Designing a nanobody against an Orf172 DNA-binding domain

The target is the bacteriophage T5 Orf172 DNA-binding domain-containing protein from Enterobacterales.

Target sequence: MLEAITPIYEGKAELINKQIAPIVDKFERGYLYVLRLTNGYTKIGISADPTLRLKSLKRGLRSTGVEFDKLWLSVSHINYKENEKEALSFLAEKKKDGEFFKVSFKEALSVVKDLSVKTSFSLEEVEEKEAQRAKFNNWLNDIHGLPRQQKN

Starting nanobody, numbered sequentially like the target: QVQLQESGGGLVQAGGSLRLSCAASGGTFSYFSVGWFRQAPGKEREFVAASPGNSPSTYYADSVRGRFTISRDNAKNTVYLEMNSLKPEDTAVYYCAAQYGAIVVEFFEKYAQFWGQGTQVTVSS

Computed backbone of the complex, before any changes:
């Protein structure tokens, strides 16, 4: 079931470093973020580890005099890659420089606030994922001459 | 859906101890950030403690630091709040709250996805 996207943080970007614990969910969950720079450009991006991602982006800007201004950071969710693609499609006609768009923070937020999130898998989806895992493992076992694994 | 159930509240004398429990169902608990809030009569609800997802870090309000300990048992989908050296001003309804993924502590109350019904703690003089 899809839910309305909500943030875990919105405000000045320098405050994000205070009390966010990293969640390592790189293969199944991640975060969508909106980051405004002091030069008026805004990035919409994703990361499984937003603290590390923001640190890396800040390092890349160190020599430019450009700083972070505002940050909006989503709840952790499963469909974050799809949500990034959808959000960026709404900005396809906007002027950009690399991965940064010449749009206001408010305009970028209006794009992401209408997105939906999936925060958990259904029982049926878990069963399907386990069946697909078993099928892949059986393929691996077949090419190595090992016994097949049954679906759980 | 995720459901939270608090337990362990009650009446205790000042200086005493209680342990609150928050049991969660309906999700992969290791991905939840979980915390405790409290609301005294006539006051706004306030943050007490938080145990973010799969991080060993813990966070406490200044008024309880050193007296309260939050801990979690992911195998049992349960979070605990051990309260020691209790004072009359600790009297409140204590609420468990949870959110998938990371939290920013000052925004946790605003954006928490799941809440328990609360458990009363009363500390007598």

All structures and binding effects described here are computed predictions, and none has been measured.

The first design makes Tyr100→Phe in the binder's CDR3 loop, where the tyrosine rests against target Thr119 and Ser120. Would you expect this to help the binder engage the target?

Prediction: No, it should hinder engagement. No reliable bound arrangement emerges. Phenylalanine keeps the ring but lacks the hydroxyl, so a bulky, wholly nonpolar group may be a poor match for these polar neighbors. The starting nanobody remains the baseline.

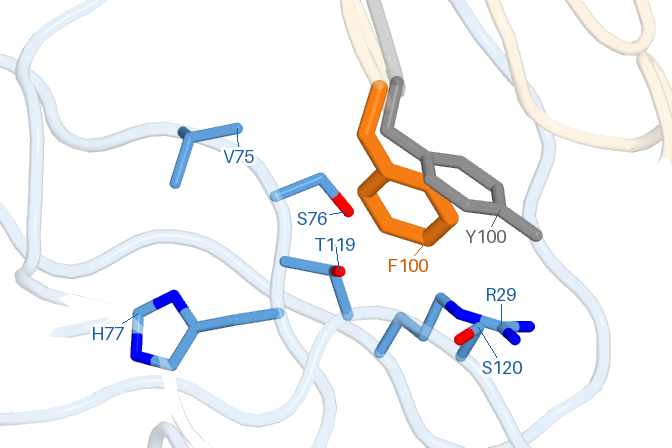
Tyr100→Phe near target Thr119 and Ser120, with the old side chain in gray, the new one in orange and target residues in blue. Throughout, dashed lines are the polar contacts of just the one model drawn; the description keeps to bonds found in a majority of the models.

Tyr100→Thr replaces the same ring, beside target Thr119 and Ser120, with a short side chain bearing a hydroxyl. Which word fits this design's binding, stronger or weaker?

Prediction: Stronger. Thr100 keeps the contact with Thr119 and gives up Ser120, which suggests that a compact polar residue fits here more comfortably than a ring. This design becomes the baseline.

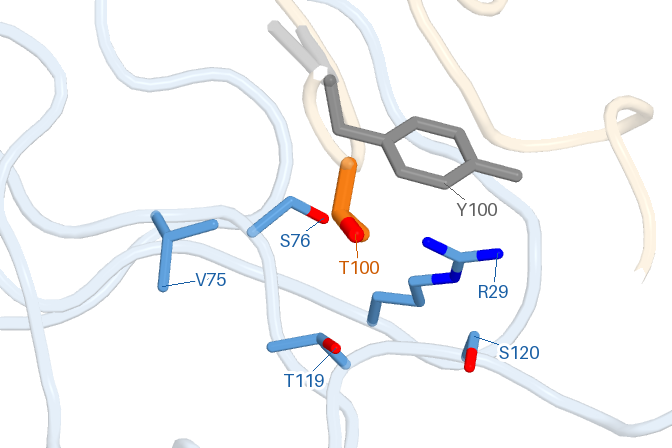
Tyr100→Thr with target Ser76, Thr119 and Ser120.

Binder Val104, also in CDR3, sits against target Tyr9, Gln19 and Ile20. Is binding diminished by Val104→Leu?

Prediction: Yes, greatly diminished. The binder has no convincing placement on the target. Leucine is just as hydrophobic but reaches farther and branches differently, so it probably fits this patch poorly. Val104 stays.

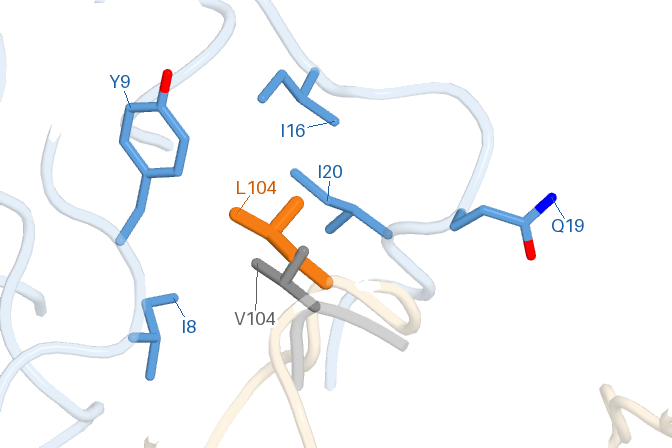
Val104→Leu among target Tyr9, Ile16, Gln19 and Ile20.

The next design pairs Gly53→Ala in CDR2 with Phe107→Gln in CDR3. The glycine has no consistent target contact, while the phenylalanine lies against target Tyr9. Might these mutations make the nanobody a weaker binder?

Prediction: Not weaker; stronger, in fact. Ala53 also makes no lasting contact. Gln107 still leans on Tyr9 and adds a hydrogen bond to the backbone of target Glu10. That bond is a plausible explanation, but the mutations arrive together and neither can take the credit alone. Both join the baseline.

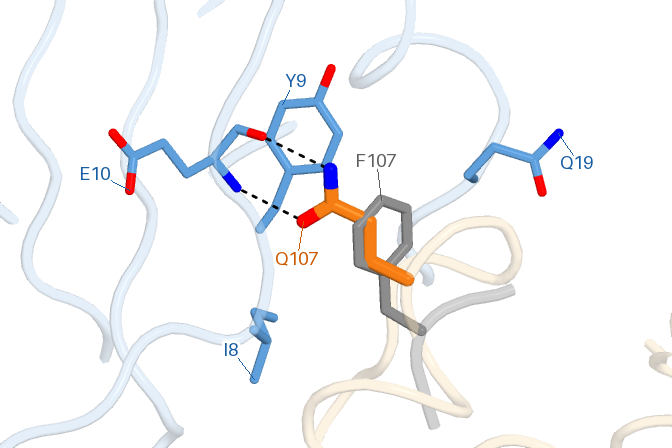
Phe107→Gln beside target Tyr9 and Glu10.

Binder Val105 in CDR3 only grazes target Gln19. What would you expect from Val105→Thr, which puts a hydroxyl in place of a methyl group?

Prediction: Expect weaker binding. Thr105 settles against target Tyr9. Binder Ile103 gains contact with target Ile20, and hydrogen bonds appear between binder Tyr31 and target Arg29 and between binder Thr100 and target Ser76, each involving backbone. Binder Val104 loses target Gln19. These mostly added contacts do not explain the decline; perhaps the loop prefers a nonpolar residue at 105. The valine is kept.

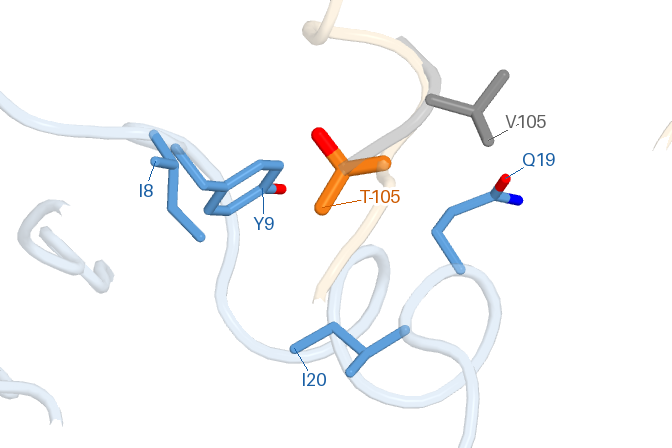
Val105→Thr near target Tyr9, Gln19 and Ile20.

In CDR3, binder Ala102 touches target Ile23 and Tyr31 and makes a backbone hydrogen bond to that tyrosine. Should Ala102→Val help the binder engage?

Prediction: No, it should hinder engagement severely. Val102 retains those interactions and even reaches target Ile20, so lost contacts are not the explanation. A branched side chain may crowd the site or strain the loop. The baseline is unchanged.

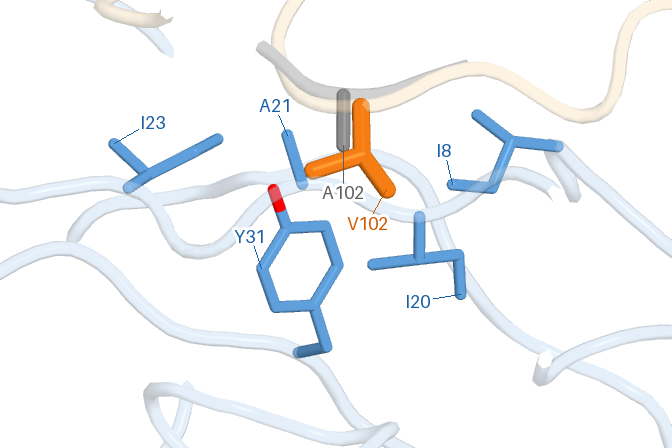
Ala102→Val with target Ile20, Ile23 and Tyr31.

Val105→Asn puts an amide at the binder position that brushes target Gln19. Is binding stronger or weaker?

Prediction: Much weaker. The bound position becomes uncertain. Both polar replacements for Val105 have fared badly, hinting that valine helps shape the loop despite its slight contact with the target. It stays in place.

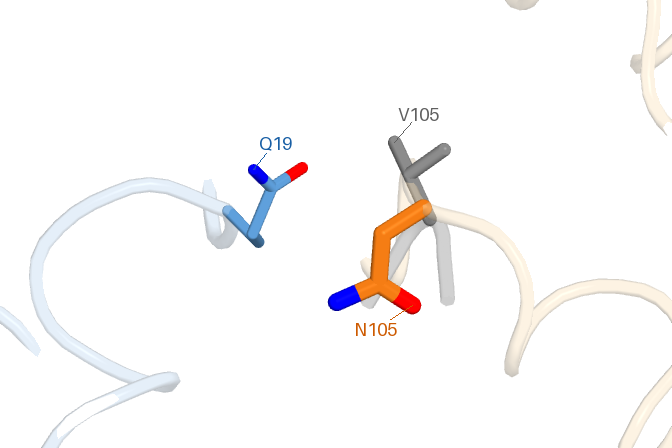
Val105→Asn laid onto the earlier design's pose, beside target Gln19.

Another design combines Thr100→Tyr and Gln107→Tyr. Binder Thr100 touches target Thr119, while binder Gln107 contacts target Tyr9 and bonds to the Glu10 backbone. Is binding diminished?

Prediction: Yes, sharply diminished. No dependable complex forms in the model. The pair restores a ring that was less favorable at 100 and removes the amide at 107. Either could contribute, and neither is retained.

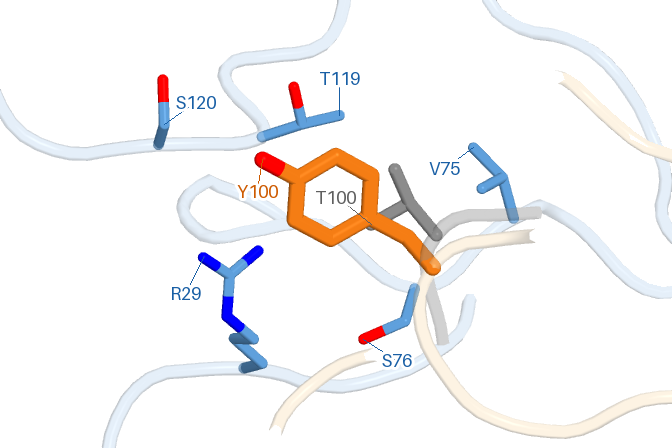
Thr100→Tyr near target Arg29, Ser76 and Thr119.

Binder Gly101 lightly touches target Tyr31 and Ser76, and binder Tyr111 lies along target Pro7, Ile8 and Tyr9. Both belong to CDR3. Would Gly101→Tyr together with Tyr111→Leu make a weaker binder?

Prediction: Yes, a far weaker one, with no clear docking position. A ring at 101 may find too little room, and leucine may cover less of the target than Tyr111 does. The two effects cannot be separated, and the baseline stands.

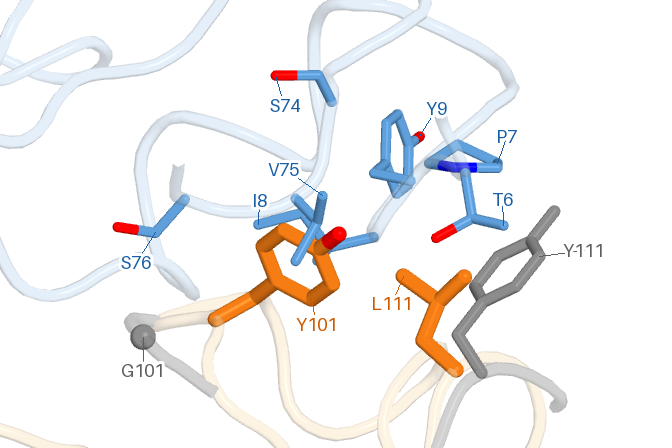
Gly101→Tyr and Tyr111→Leu laid onto the earlier design's pose, with target Pro7, Ile8, Tyr9 and Ser76.

What would you expect from Gln107→Leu, at the binder residue that rests on target Tyr9 and hydrogen-bonds to the Glu10 backbone?

Prediction: Expect much weaker binding. The model cannot place the binder with confidence. Leucine is similar in size to glutamine, but its side chain cannot hydrogen-bond, supporting the idea that the amide matters here. Gln107 is kept.

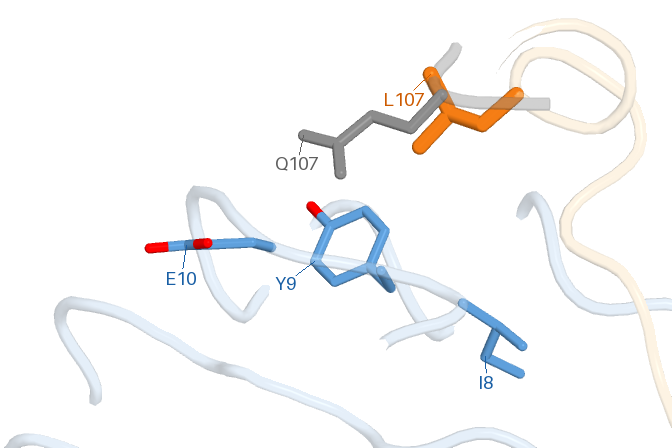
Gln107→Leu beside target Ile8, Tyr9 and Glu10.

Thr100→Phe now comes with Ile103→Gly, both in CDR3. The threonine contacts target Thr119, and the isoleucine just skims target Ile8 and Gln19. Would you expect the pair to help engagement?

Prediction: No, it should hinder engagement greatly. No trustworthy pose results. Phenylalanine has already fared poorly at 100, and glycine at 103 could loosen the loop, though its own effect is unknown. Both mutations are dropped.

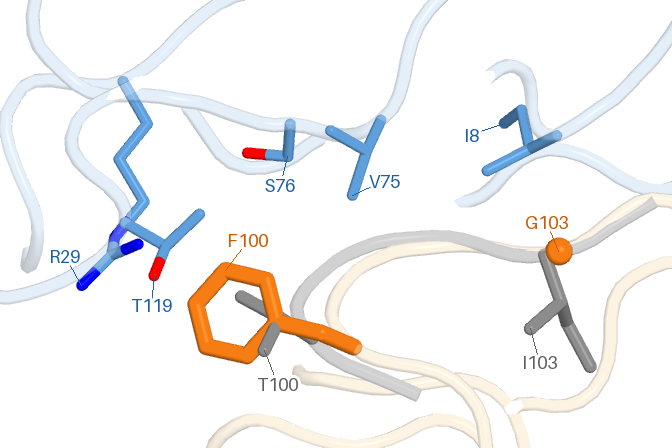
Thr100→Phe and Ile103→Gly with target Ile8, Ser76 and Thr119.

Tyr111→Arg replaces the binder ring that spans target Pro7, Ile8 and Tyr9. Does binding become stronger or weaker?

Prediction: Far weaker. The binder's position is left unresolved. A flexible, charged side chain is probably a poor substitute for a flat ring on this largely nonpolar stretch. Tyr111 remains.

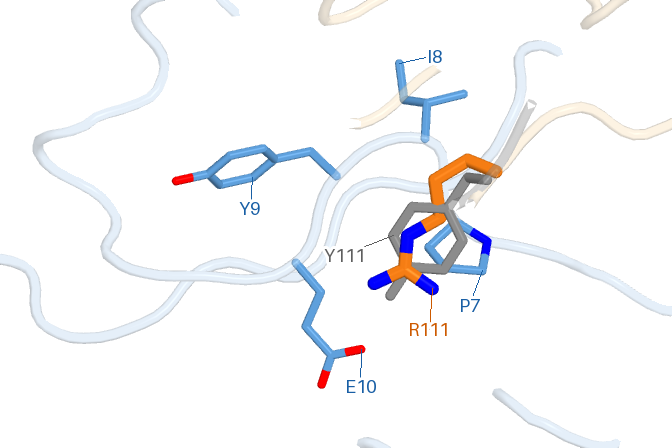
Tyr111→Arg with target Pro7, Ile8, Tyr9 and Glu10.

In the baseline, binder Val104 contacts target Tyr9 and Gln19, and binder Tyr111 covers target Pro7 through Tyr9. Is binding diminished when Val104→Ile and Tyr111→Asn are made together?

Prediction: Yes, heavily diminished, and no credible binding geometry emerges. Isoleucine adds bulk where leucine was unfavorable, while asparagine removes the ring's broad surface. Either or both may be responsible, so the baseline holds.

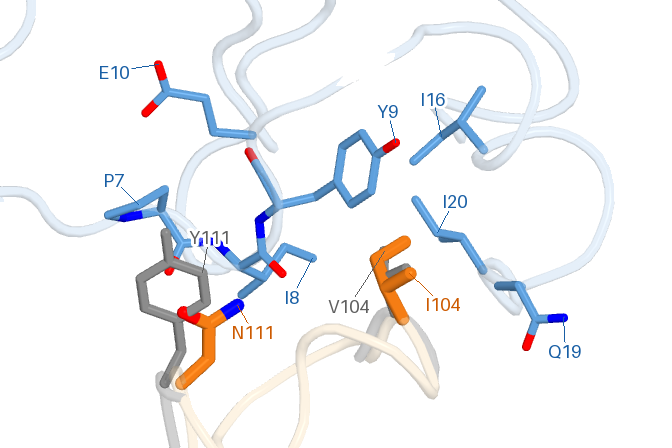
Val104→Ile and Tyr111→Asn laid onto the earlier design's pose, with target Pro7, Ile8, Tyr9, Gln19 and Ile20.

Tyr111→Met offers target Pro7, Ile8 and Tyr9 a flexible, nonpolar side chain in place of the ring they touch. Might this make a weaker binder?

Prediction: Yes, a much weaker binder. Met111 reaches all three residues, although binder Val104 loses contact with target Gln19. That small difference hardly explains so large a decline. Taken with the other replacements at 111, it suggests that tyrosine's rigid shape matters beyond hydrophobicity. The tyrosine stays.

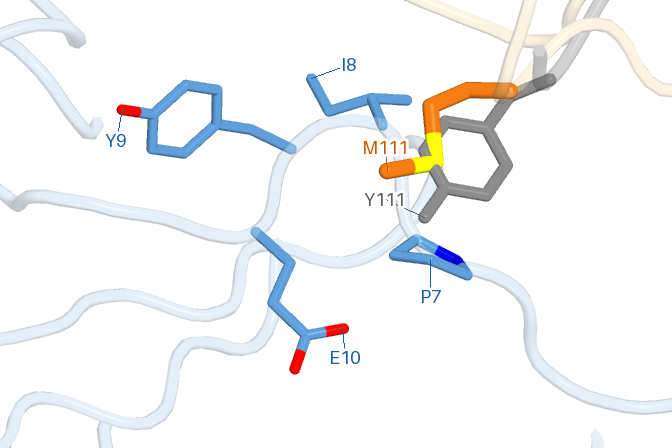
Tyr111→Met against target Pro7, Ile8 and Tyr9.

Ala102→Gly removes the methyl group from the binder residue that touches target Ile23 and Tyr31 and makes a backbone hydrogen bond to the latter. What would you expect?

Prediction: Expect stronger binding. Gly102 gives up the packing but keeps the hydrogen bond. Glycine fares better than alanine, and alanine better than valine, so a close, unstrained backbone approach seems more valuable here than side-chain contact. This design is the new baseline.

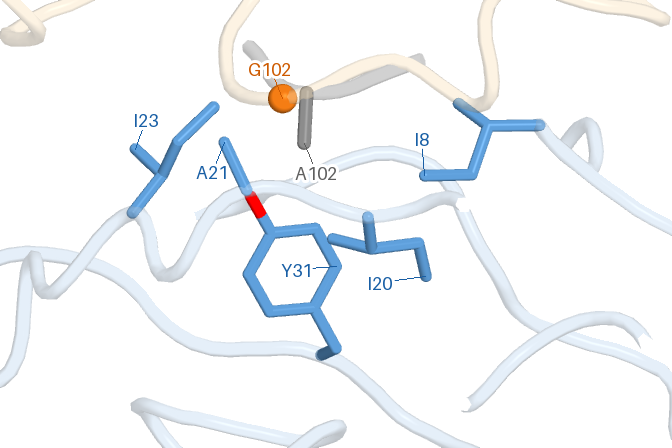
Ala102→Gly near target Ile20, Ile23 and Tyr31.

Binder Tyr59, in CDR2, makes only glancing contact with target Ala21. Would you expect Tyr59→Met to help the binder engage?

Prediction: No, engagement seems essentially unaffected. Met59 rests on target Ile20, binder Pro52 meets target Pro22, and binder Tyr31 gains a backbone hydrogen bond to target Arg29. These additions bring no clear benefit, perhaps because they are peripheral. The mutation is not carried forward.

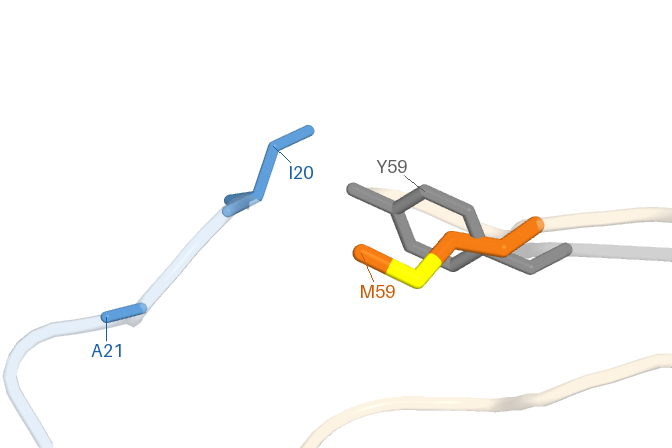
Tyr59→Met beside target Ile20 and Ala21.

Binder Glu106 in CDR3 scarcely reaches target Gln19. Does Glu106→Asp, which keeps the charge on a shorter side chain, give stronger or weaker binding?

Prediction: Neither; about equal. Asp106 packs against Gln19 and hydrogen-bonds to it, but such a bond may do little more than replace bonds to water. Glu106 is retained.

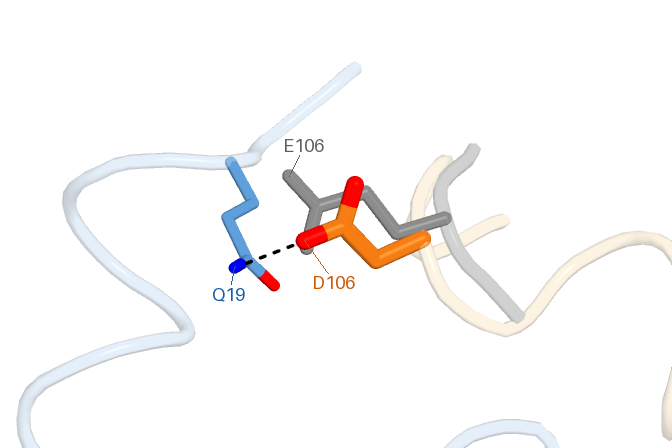
Glu106→Asp beside target Gln19.

The best design overall carries Gly53→Ala, Tyr100→Thr, Ala102→Gly and Phe107→Gln. It is predicted to bind far better than the starting nanobody, with moderate confidence in the modelled interface.

Final sequence: QVQLQESGGGLVQAGGSLRLSCAASGGTFSYFSVGWFRQAPGKEREFVAASPANSPSTYYADSVRGRFTISRDNAKNTVYLEMNSLKPEDTAVYYCAAQTGGIVVEQFEKYAQFWGQGTQVTVSS

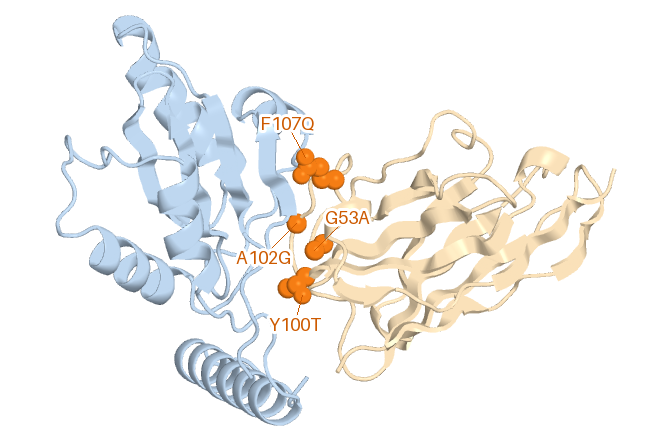
The final complex, with the target in pale blue, the binder in pale orange and the side chains that differ from the start as orange spheres.

The predictions favor an interface carried mainly by CDR3. Along the target's Pro7 to Glu10 stretch, they favor tyrosine at binder position 111 for broad packing, and glutamine at 107 to touch Tyr9 and hydrogen-bond to the Glu10 backbone. A compact valine at 104 suits the hydrophobic patch of target Tyr9, Ile16 and Ile20. Glycine at 102 preserves the backbone bond to target Tyr31, and a small, polar threonine at 100 suits target Thr119. Binder Gln99 on target Ile8 and binder Tyr31 on target Arg29 complete the interface, though neither is varied here.

The predictions argue against rings at binder position 100, added bulk at 102 or 104, polar replacements for Val105, and removal of the amide at 107 or the ring at 111. Extra contacts at 59 and 106 make little difference. On this target, modelled binding appears to depend more on a closely fitting loop than on how many residues it touches.